The target is single-stranded DNA-binding protein from Alphaproteobacteria.

Target sequence: MTNIVVLVGNVGADPIARMTQGGTSITSLSVATSRRFKNSSGETTEQTEWHRITCFNGLGKICADYVRKGMKVSVQGRLHYTKWTDQDGTDRYGVEIYADEVNFLTKAPQAQEEAPAETKAPAKGRGKKAPVEQDLELADDIPF

Starting minibinder sequence: QYYFTPEGFFDMMIAFNRLYEIVMKLLESEEEKKIVDEYFEKAENYMWYEFYKAQEEQQRLNQ

A model of the two together, with the target as the first chain:
């Protein structure tokens, strides 16, 4: 069984990171893709679509540390459909992409060589505290 | 409106996440934290749903 999405696009905002009660790191990215085509009048038109990307655990921490608005990234992941019931009792549906890999194709303008000196320094202090509880993060980045 | 543009939507999402962090620091009960976490997730799904609706309408108007 196969569920694979691959996209390349530009990051629209700095990542939004949080940690769940169970210690799972979650980082949300927004990535834009665009395509050009000619409309019926022969004019070149550009259509942009925004993708909701969710990165868990180790990948999430890396993305929170390094991804910034304006970067070009490649994302490989899988579709995840969401469903929730609103306060009127109506079922609502959404979609997001659970990332399995994110590659940084260009750095945010400026700066870049080594990020901060390199390192993922913040990840050291924070990642060590949250994720060590079960090492499941190494095995469960792709829980198929 | 600005909050239905991508830039405005992302500004709103960033602000909402900062509010979440503040609220979670103020809570002491693990059960209250779980409840707030669930409401935050629902609200986030709604904000994306409304954003996608606005983008779809914008595409329709551009035809």
């Amino acid at each position: 069984m196969t569920n694979i999405v691959v996209l390349v696009g530009n990051v629209g905002a700095d990542p939004i990171a949080r940690m769940t009660q169970g210690g799972t790191s979650i980082t949300s990215l927004s990535v834009a893709t665009s395509r050009r085509f000619k409309n019926s009048s022969g004019e070149t038109t550009e259509q942009t679509e925004w993708h909701r990307i969710t990165c868990f655990n180790g990948l999430g921490k890396i993305c929170a540390d390094y991804v910034r608005k304006g970067m070009k990234v490649s994302v490989q992941g899988r579709l995840h459909y969401t469903k929730w019931t609103d306060q009127d009792g109506t079922d609502r549906y959404g979609v997001e992409i659970y990332a399995d890999e994110v590659n940084f194709l260009t750095k945010a303008p400026q700066a870049q060589e080594e990020a901060p000196a390199e390192t993922k320094a913040p990840a050291k202090g924070r990642g060590k505290k949250a994720p060590v509880e079960q090492d499941l993060e190494l095995a469960d980045d792709i829980p198929f | 409106q600005y909050y239905f543009t991508p830039e405005g939507f992302f500004d709103m999402m960033i602000a909402f996440n900062r509010l979440y962090e503040i609220v979670m620091k103020l809570l002491e009960s693990e059960e209250e934290k779980k409840i707030v976490d669930e409401y935050f997730e629902k609200a986030e799904n709604y904000m994306w749903y409304e954003f996608y609706k606005a983008q779809e309408e914008q595409q329709r108007l551009n035809q």

However plausible they seem, the structures and binding effects described here are all computed predictions, and none has been measured.

## Mutant 1: position 49

Is Tyr49Ala expected to increase the affinity of the binder for the target? No; no real change is expected.

The binder's Tyr49, on helix 2, lies against the target's Trp84 and Arg92 and hydrogen-bonds to the arginine. Alanine keeps only the Trp84 contact, but the binder's Tyr46 and Glu50 now engage Arg92, which may offset the loss. The starting design remains the template, the best design so far and the basis of the next mutant.

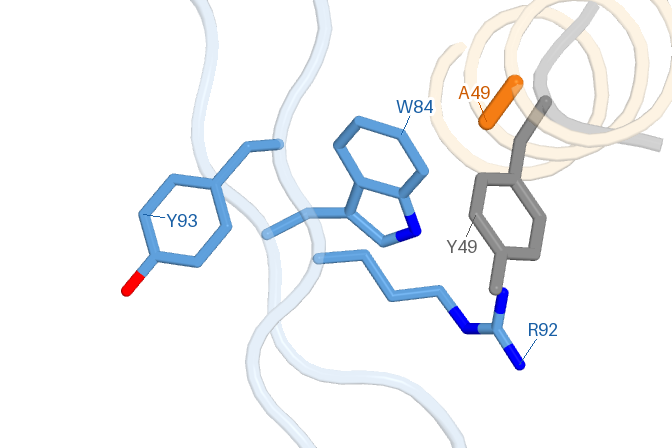
Tyr49Ala is shown with the old side chain in gray, the new one in orange, and the target's Trp84, Arg92 and Tyr93 in blue. Dashes in these pictures mark polar contacts in a single prediction; some don't hold up in repeat predictions, and the text doesn't count them.

## Mutant 2: position 52

Should you expect Tyr52Lys to boost binding? Yes, a boost is predicted.

Like tyrosine, lysine at this helix 2 position hydrogen-bonds to the backbone of the target's Trp50. It also forms a salt bridge with the target's Glu49, suggesting that a positive charge suits this spot. Elsewhere, the binder's Met24 and Gln59 meet the target's Gln21 and Gln47, respectively. This mutant becomes the template.

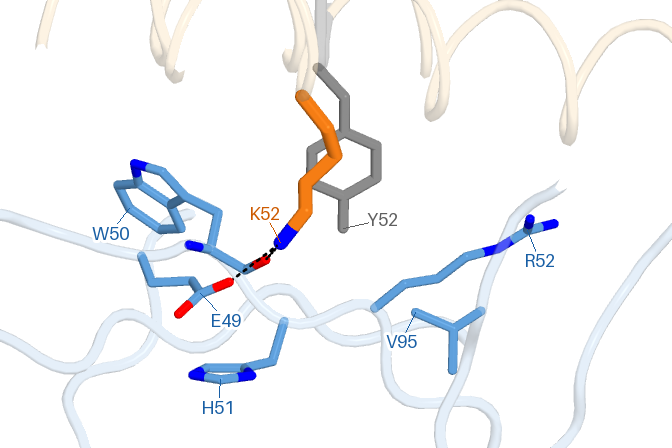
Tyr52Lys is shown with the target's Glu49, Trp50, His51, Arg52 and Val95.

## Mutant 3: position 17

Should you expect Asn17His to leave binding intact, or change it? The prediction is a change for the better.

Both residues rest against the target's Ile16 from helix 1, but histidine adds a hydrogen bond to the backbone of the target's Ala17. Its ring probably carries a polar nitrogen farther than asparagine can reach. The binder's Met13 also settles against Ile16, and its Phe40 against the target's Arg18. His17 joins the template.

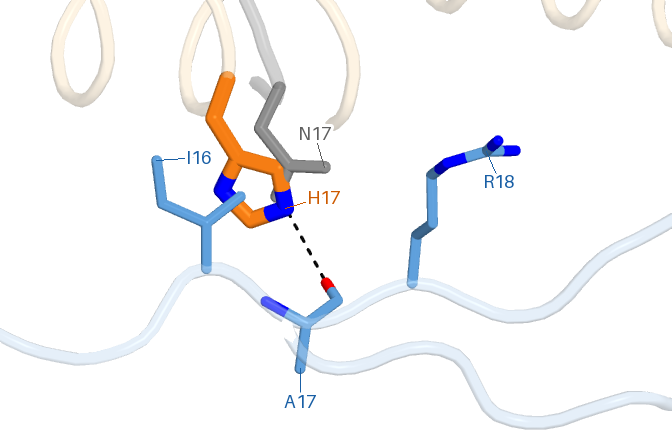
Asn17His appears beside the target's Ile16, Ala17 and Arg18.

## Mutant 4: position 10

What is your call on Phe10Tyr: keep, cut, or indifferent? Cut; predicted binding worsens sharply.

The binder's Phe10, on helix 1, nestles among the target's Gly12, Ala13, Ser30 and Trp50. Tyrosine retains those neighbors and even hydrogen-bonds to Ser30, so the contacts alone do not explain the drop. The added hydroxyl may crowd a snug site, or cost more to strip of water than its bond repays.

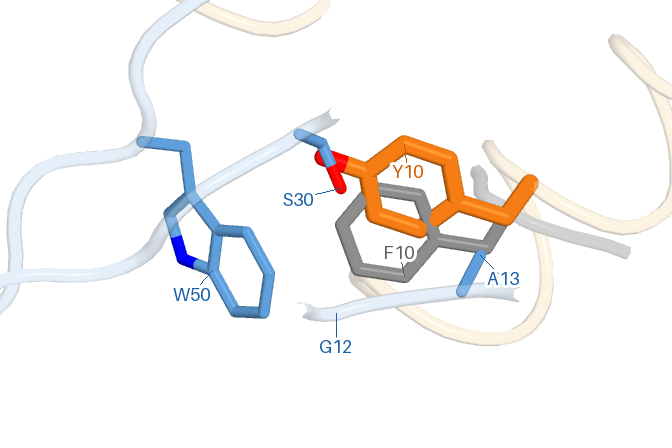
Phe10Tyr is drawn with the target's Gly12, Ala13, Ser30 and Trp50.

## Mutant 5: position 52

Would the binder bind better or worse after Lys52Phe? Worse, according to the prediction.

Phenylalanine can form neither the salt bridge with the target's Glu49 nor the hydrogen bond to its Trp50 backbone, and only grazes the surface. The binder's His17, Phe40 and Trp48 lose interactions too. A nonpolar ring seems a poor match for these polar partners, and the template keeps Lys52.

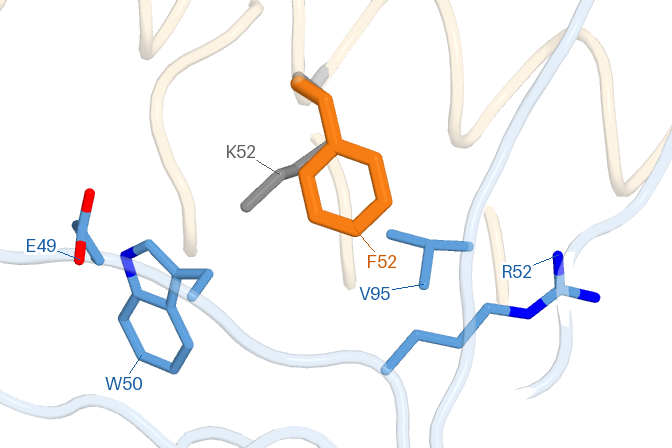
Lys52Phe is shown near the target's Glu49, Trp50, Arg52 and Val95.

## Mutant 6: position 34

Is Lys34Arg expected to increase affinity? No; it is expected to stay about the same.

Either side chain only brushes the target's Gln21 from helix 2, so trading one positive residue for another probably matters little here. The binder's Met13 slips away from the target's Ile16 without evident cost. The template is unchanged.

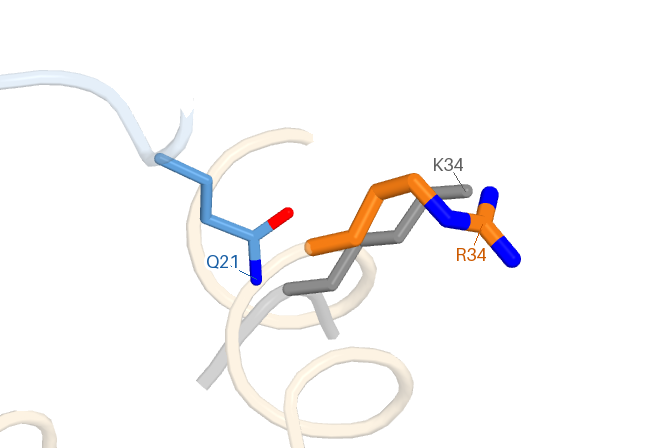
Lys34Arg appears with the target's Gln21.

## Mutant 7: position 51

Should you expect Phe51Gly to boost binding? No, expect a steep decline.

The binder's Phe51, on helix 2, leans against the target's Trp50, and glycine leaves no side chain to do so. New polar interactions from the binder's Glu44 and Gln55 do not compensate. Lost aromatic packing is a likely cause, although glycine may also loosen the helix. Phe51 stays.

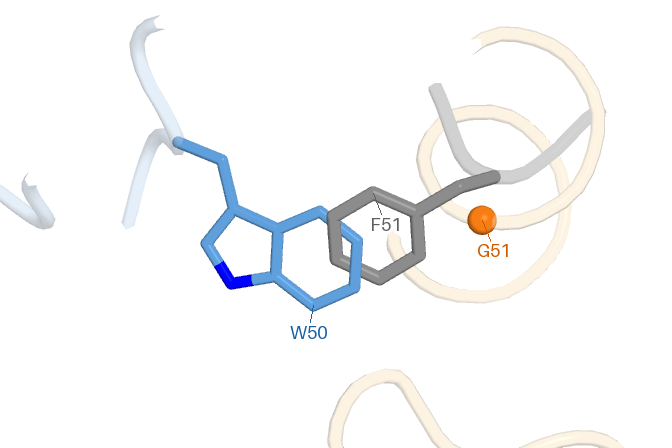
Phe51Gly is drawn beside the target's Trp50.

## Mutant 8: position 13

Should Met13Asn leave binding intact, or change it? It is predicted to change it for the worse.

Asparagine still touches the target's Ile16 from helix 1, but its short, polar side chain may cover that hydrophobic residue less well than methionine does. Although the binder's Glu44 and Tyr46 gain contacts, its His17 loses the hydrogen bond to the target's Ala17, which could also contribute. The mutation is dropped.

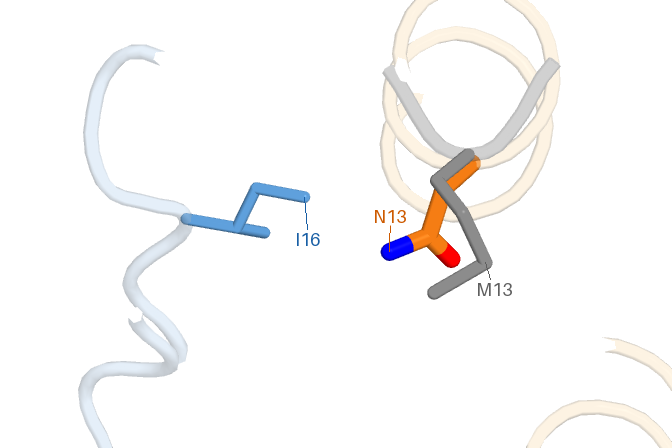
Met13Asn is shown next to the target's Ile16.

## Mutant 9: positions 4 and 28

What is your call on Phe4Ile + Glu28Lys: keep, cut, or indifferent? Indifferent; predicted binding is flat.

Both positions lie in binder loops and have no lasting contact with the target before or after, which probably explains why even a charge reversal is tolerated. The binder's Glu44 and Tyr46 pick up contacts to no apparent benefit. Neither mutation is carried forward.

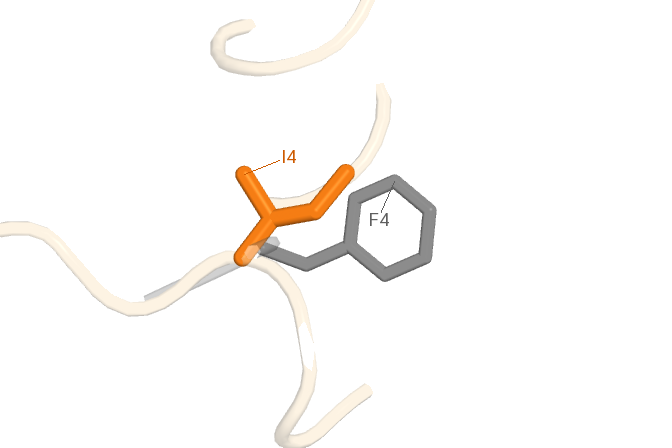
Phe4Ile is shown with no target residue near enough to draw.

## Mutant 10: positions 6, 20 and 59

Would the binder bind better or worse after Pro6Ile + Tyr20Ser + Gln59Arg? Much worse, by the prediction.

On helix 1, isoleucine preserves proline's contact with the target's Trp50, while serine gives up tyrosine's contact with the target's Arg18. On helix 2, arginine trades a hydrogen bond to the target's Thr48 backbone for contact with its Gln47 and a salt bridge with its Glu49. Uncovering Arg18 is a plausible cost, but the mutations cannot be judged separately. All are discarded.

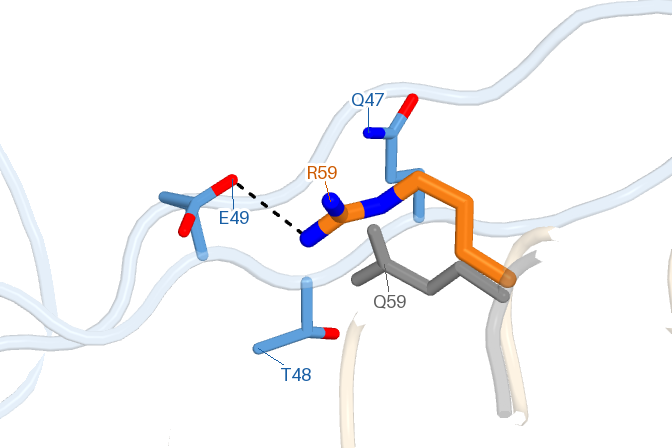
Gln59Arg appears with the target's Gln47, Thr48 and Glu49.

## Mutant 11: positions 30, 33 and 52

Is Glu30Gly + Lys33Leu + Lys52Glu expected to increase affinity? No; a large decrease is expected.

Binder positions 30 and 33, early in helix 2, meet the target's Gln21 much as before. Glutamate at 52, however, loses lysine's links to the target's Glu49 and Trp50, and the binder's His17, Phe40 and Trp48 also lose interactions. Repulsion from Glu49 is a reasonable suspect, though glycine in the helix may share the blame. The template stands.

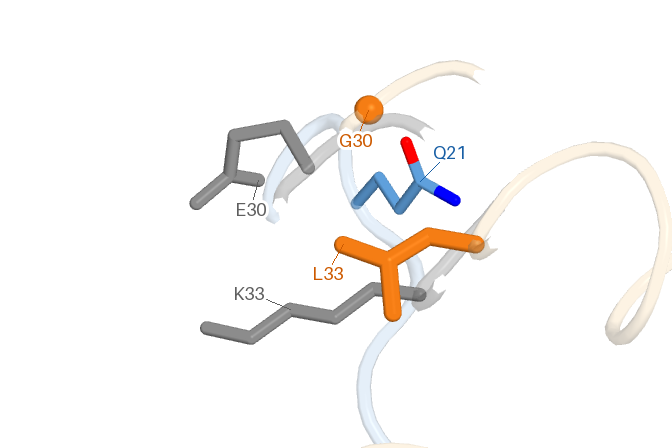
Lys33Leu and Glu30Gly are drawn with the target's Gln21.

## Mutant 12: positions 40 and 46

Should you expect Phe40Tyr + Tyr46Glu to boost binding? Yes, the computed binding improves.

Tyrosine at 40 keeps a ring against the target's Arg18, while glutamate at 46 retains only a light touch on the target's Trp84. The gains appear nearby on helix 2: the binder's Glu41 forms a salt bridge with Arg18, and its Glu44 hydrogen-bonds to the target's Ser28 and lies along the target's Arg52. The helix may be seated better, though neither mutation can take sole credit. Both enter the template.

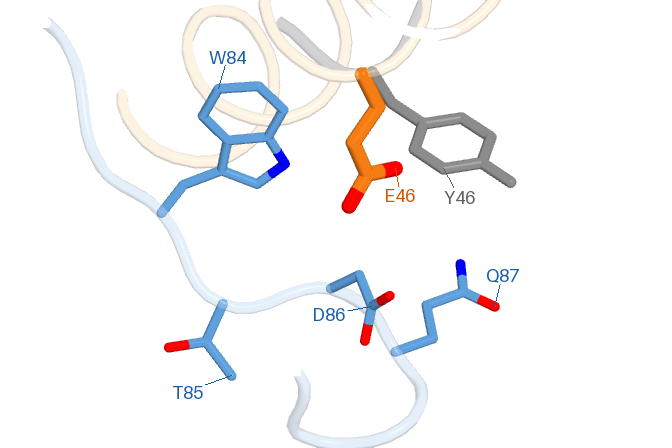
Tyr46Glu is shown with the target's Trp84, Thr85, Asp86 and Gln87.

## Mutant 13: position 44

Should you expect Glu44Val to leave binding intact, or change it? Expect it to stay essentially intact.

Valine gives up the hydrogen bond to the target's Ser28 and the salt bridge with its Arg52, while the binder's Ile14 gains contact with the target's Ile16. Those polar bonds may be worth little overall, perhaps because water competes for them. The template retains Glu44.

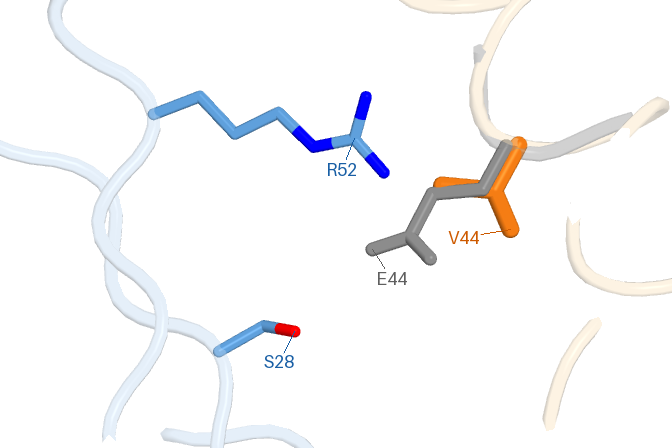
Glu44Val appears beside the target's Ser28 and Arg52.

## Mutant 14: position 44 again

What is your call on Glu44Asp: keep, cut, or indifferent? Indifferent; modelled binding hardly moves.

The shorter acid preserves the salt bridge with the target's Arg52 but loses the bond to its Ser28. Together with the valine result, this suggests a tolerant position. The template stays as it is.

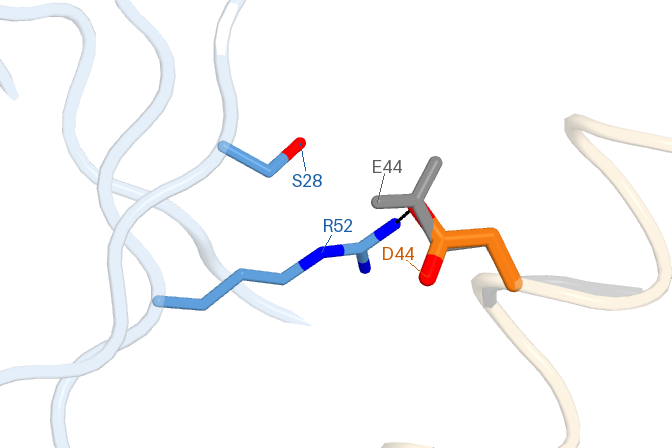
Glu44Asp is drawn with the target's Ser28 and Arg52.

## Mutant 15: positions 40, 52 and 59

Would the binder bind better or worse after Tyr40Phe + Lys52Tyr + Gln59Glu? It is predicted to bind far worse.

Each mutation surrenders something on the target: phenylalanine the contact with Arg18, tyrosine the salt bridge with Glu49, and glutamate the hydrogen bond to the Thr48 backbone. The binder's His17, Glu41 and Glu44 also lose polar interactions. These losses probably add up, outweighing some new packing by the binder's Met13, Ile14 and Met24. None of the mutations is kept.

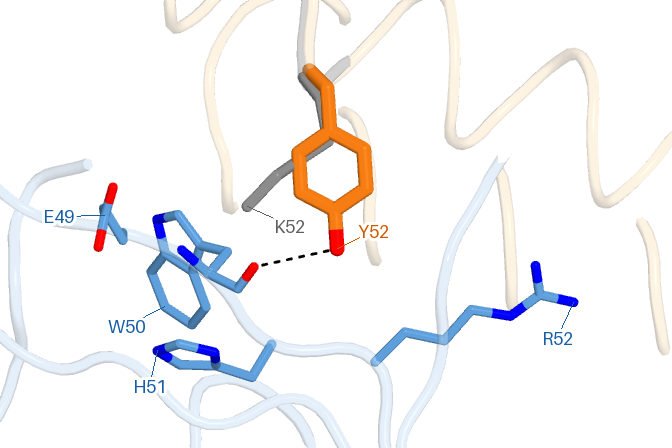
Lys52Tyr is shown with the target's Glu49, Trp50, His51 and Arg52.

## Mutant 16: positions 13, 43 and 55

Is Met13Gln + Ala43Gly + Gln55Glu expected to increase affinity? Yes, an increase is expected.

On helix 2, Glu55 hydrogen-bonds to the backbone of the target's Trp50, a residue that glutamine only skimmed. Binder position 13 stays at the fringe of the interface, and position 43 stays out of it. The new bond may be the gain, but it is not tested alone. The binder's Lys52 loses its salt bridge with the target's Glu49, so that pairing appears dispensable here. This mutant becomes the template.

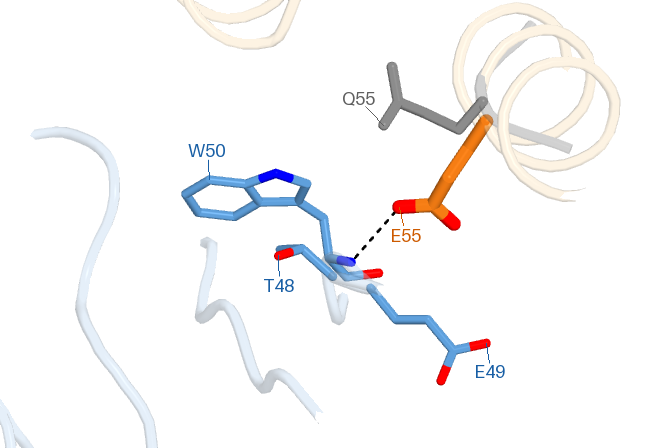
Gln55Glu appears with the target's Thr48, Glu49 and Trp50.

## Mutant 17: position 41

Should you expect Glu41Asp to boost binding? No, expect little change.

Either acid forms a salt bridge from helix 2 to the target's Arg18, whose long, flexible side chain can presumably accommodate the difference in reach. Glu41 remains in the template.

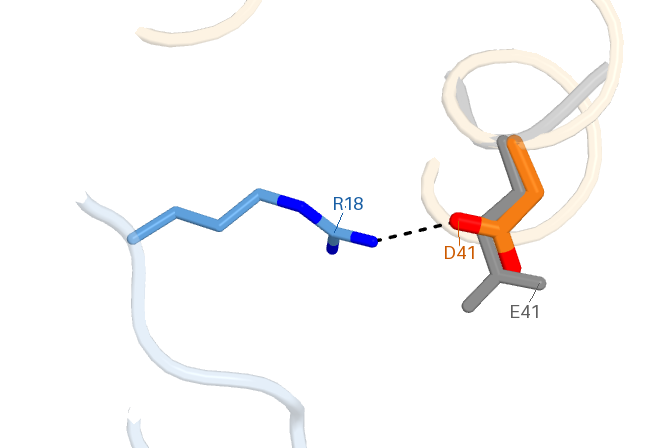
Glu41Asp is drawn beside the target's Arg18.

## Mutant 18: positions 21, 30 and 54

Should Glu21Lys + Glu30Ser + Ala54Ser leave binding intact, or change it? Predicted binding is left about the same.

Binder positions 21 and 54 do not engage the target in either form, and position 30 only grazes the target's Gln21. The binder's Lys34 gains contact with that glutamine, apparently to little effect. These mutations are not adopted.

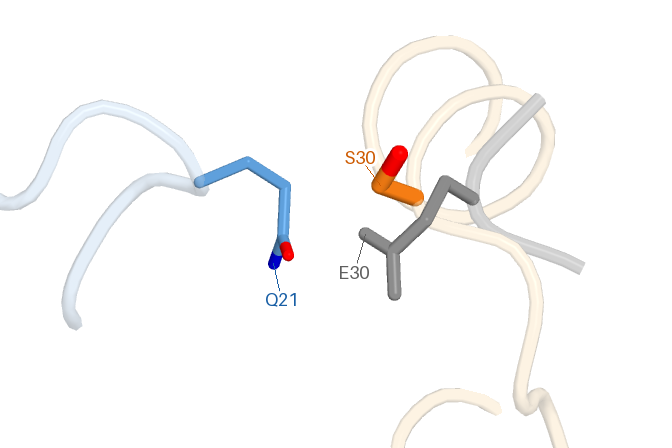
The binder's Glu30Ser is shown with the target's Gln21.

## What this target wants from a binder

The best design is mutant 16, which carries Met13Gln + Asn17His + Phe40Tyr + Ala43Gly + Tyr46Glu + Tyr52Lys + Gln55Glu. It is predicted to bind far better than the starting design, and its interface is modelled with confidence.

Final sequence: QYYFTPEGFFDMQIAFHRLYEIVMKLLESEEEKKIVDEYYEKGENEMWYEFKKAEEEQQRLNQ

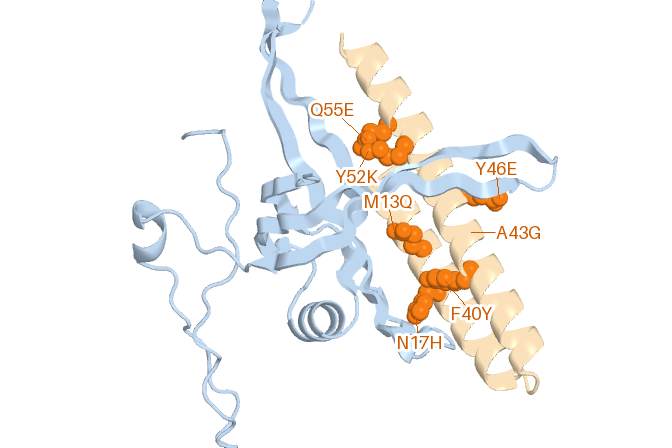
The whole final complex is shown with the target in pale blue, the binder in pale orange, and the side chains that differ from the start as orange spheres.

The predictions favor a nonpolar, largely aromatic cluster around the target's Trp50, supplied by the binder's Pro6, Phe10, Trp48 and Phe51. The evidence is strongest for the phenylalanines, since tyrosine at 10 or glycine at 51 is enough to cause a large predicted loss.

They also favor polar side chains that reach the backbone of the target's strands. Histidine at binder position 17 bonds to the target's Ala17, and lysine at 52 to the target's Trp50, beside its acidic Glu49. Each improves predicted binding as a single mutation. Glutamate at 55 fits the same pattern, though it appears only in combination.

Around the target's Arg18, the favored design places rings at binder positions 20 and 40 and acids at 37 and 41, with either acid serving at 41. The binder's Lys42, Asn45, Glu46 and Tyr49 cover the target's Trp84, although the ring at 49 seems optional. Binder position 44 and the loop positions tested appear tolerant.

The predictions argue against phenylalanine at binder position 52 and asparagine at 13 and, less directly, against an acid at 52 or a small residue at 20. Above all, they favor preserving the fit around the target's Trp50, because extra hydrogen bonds and salt bridges do not rescue the mutants that disturb it.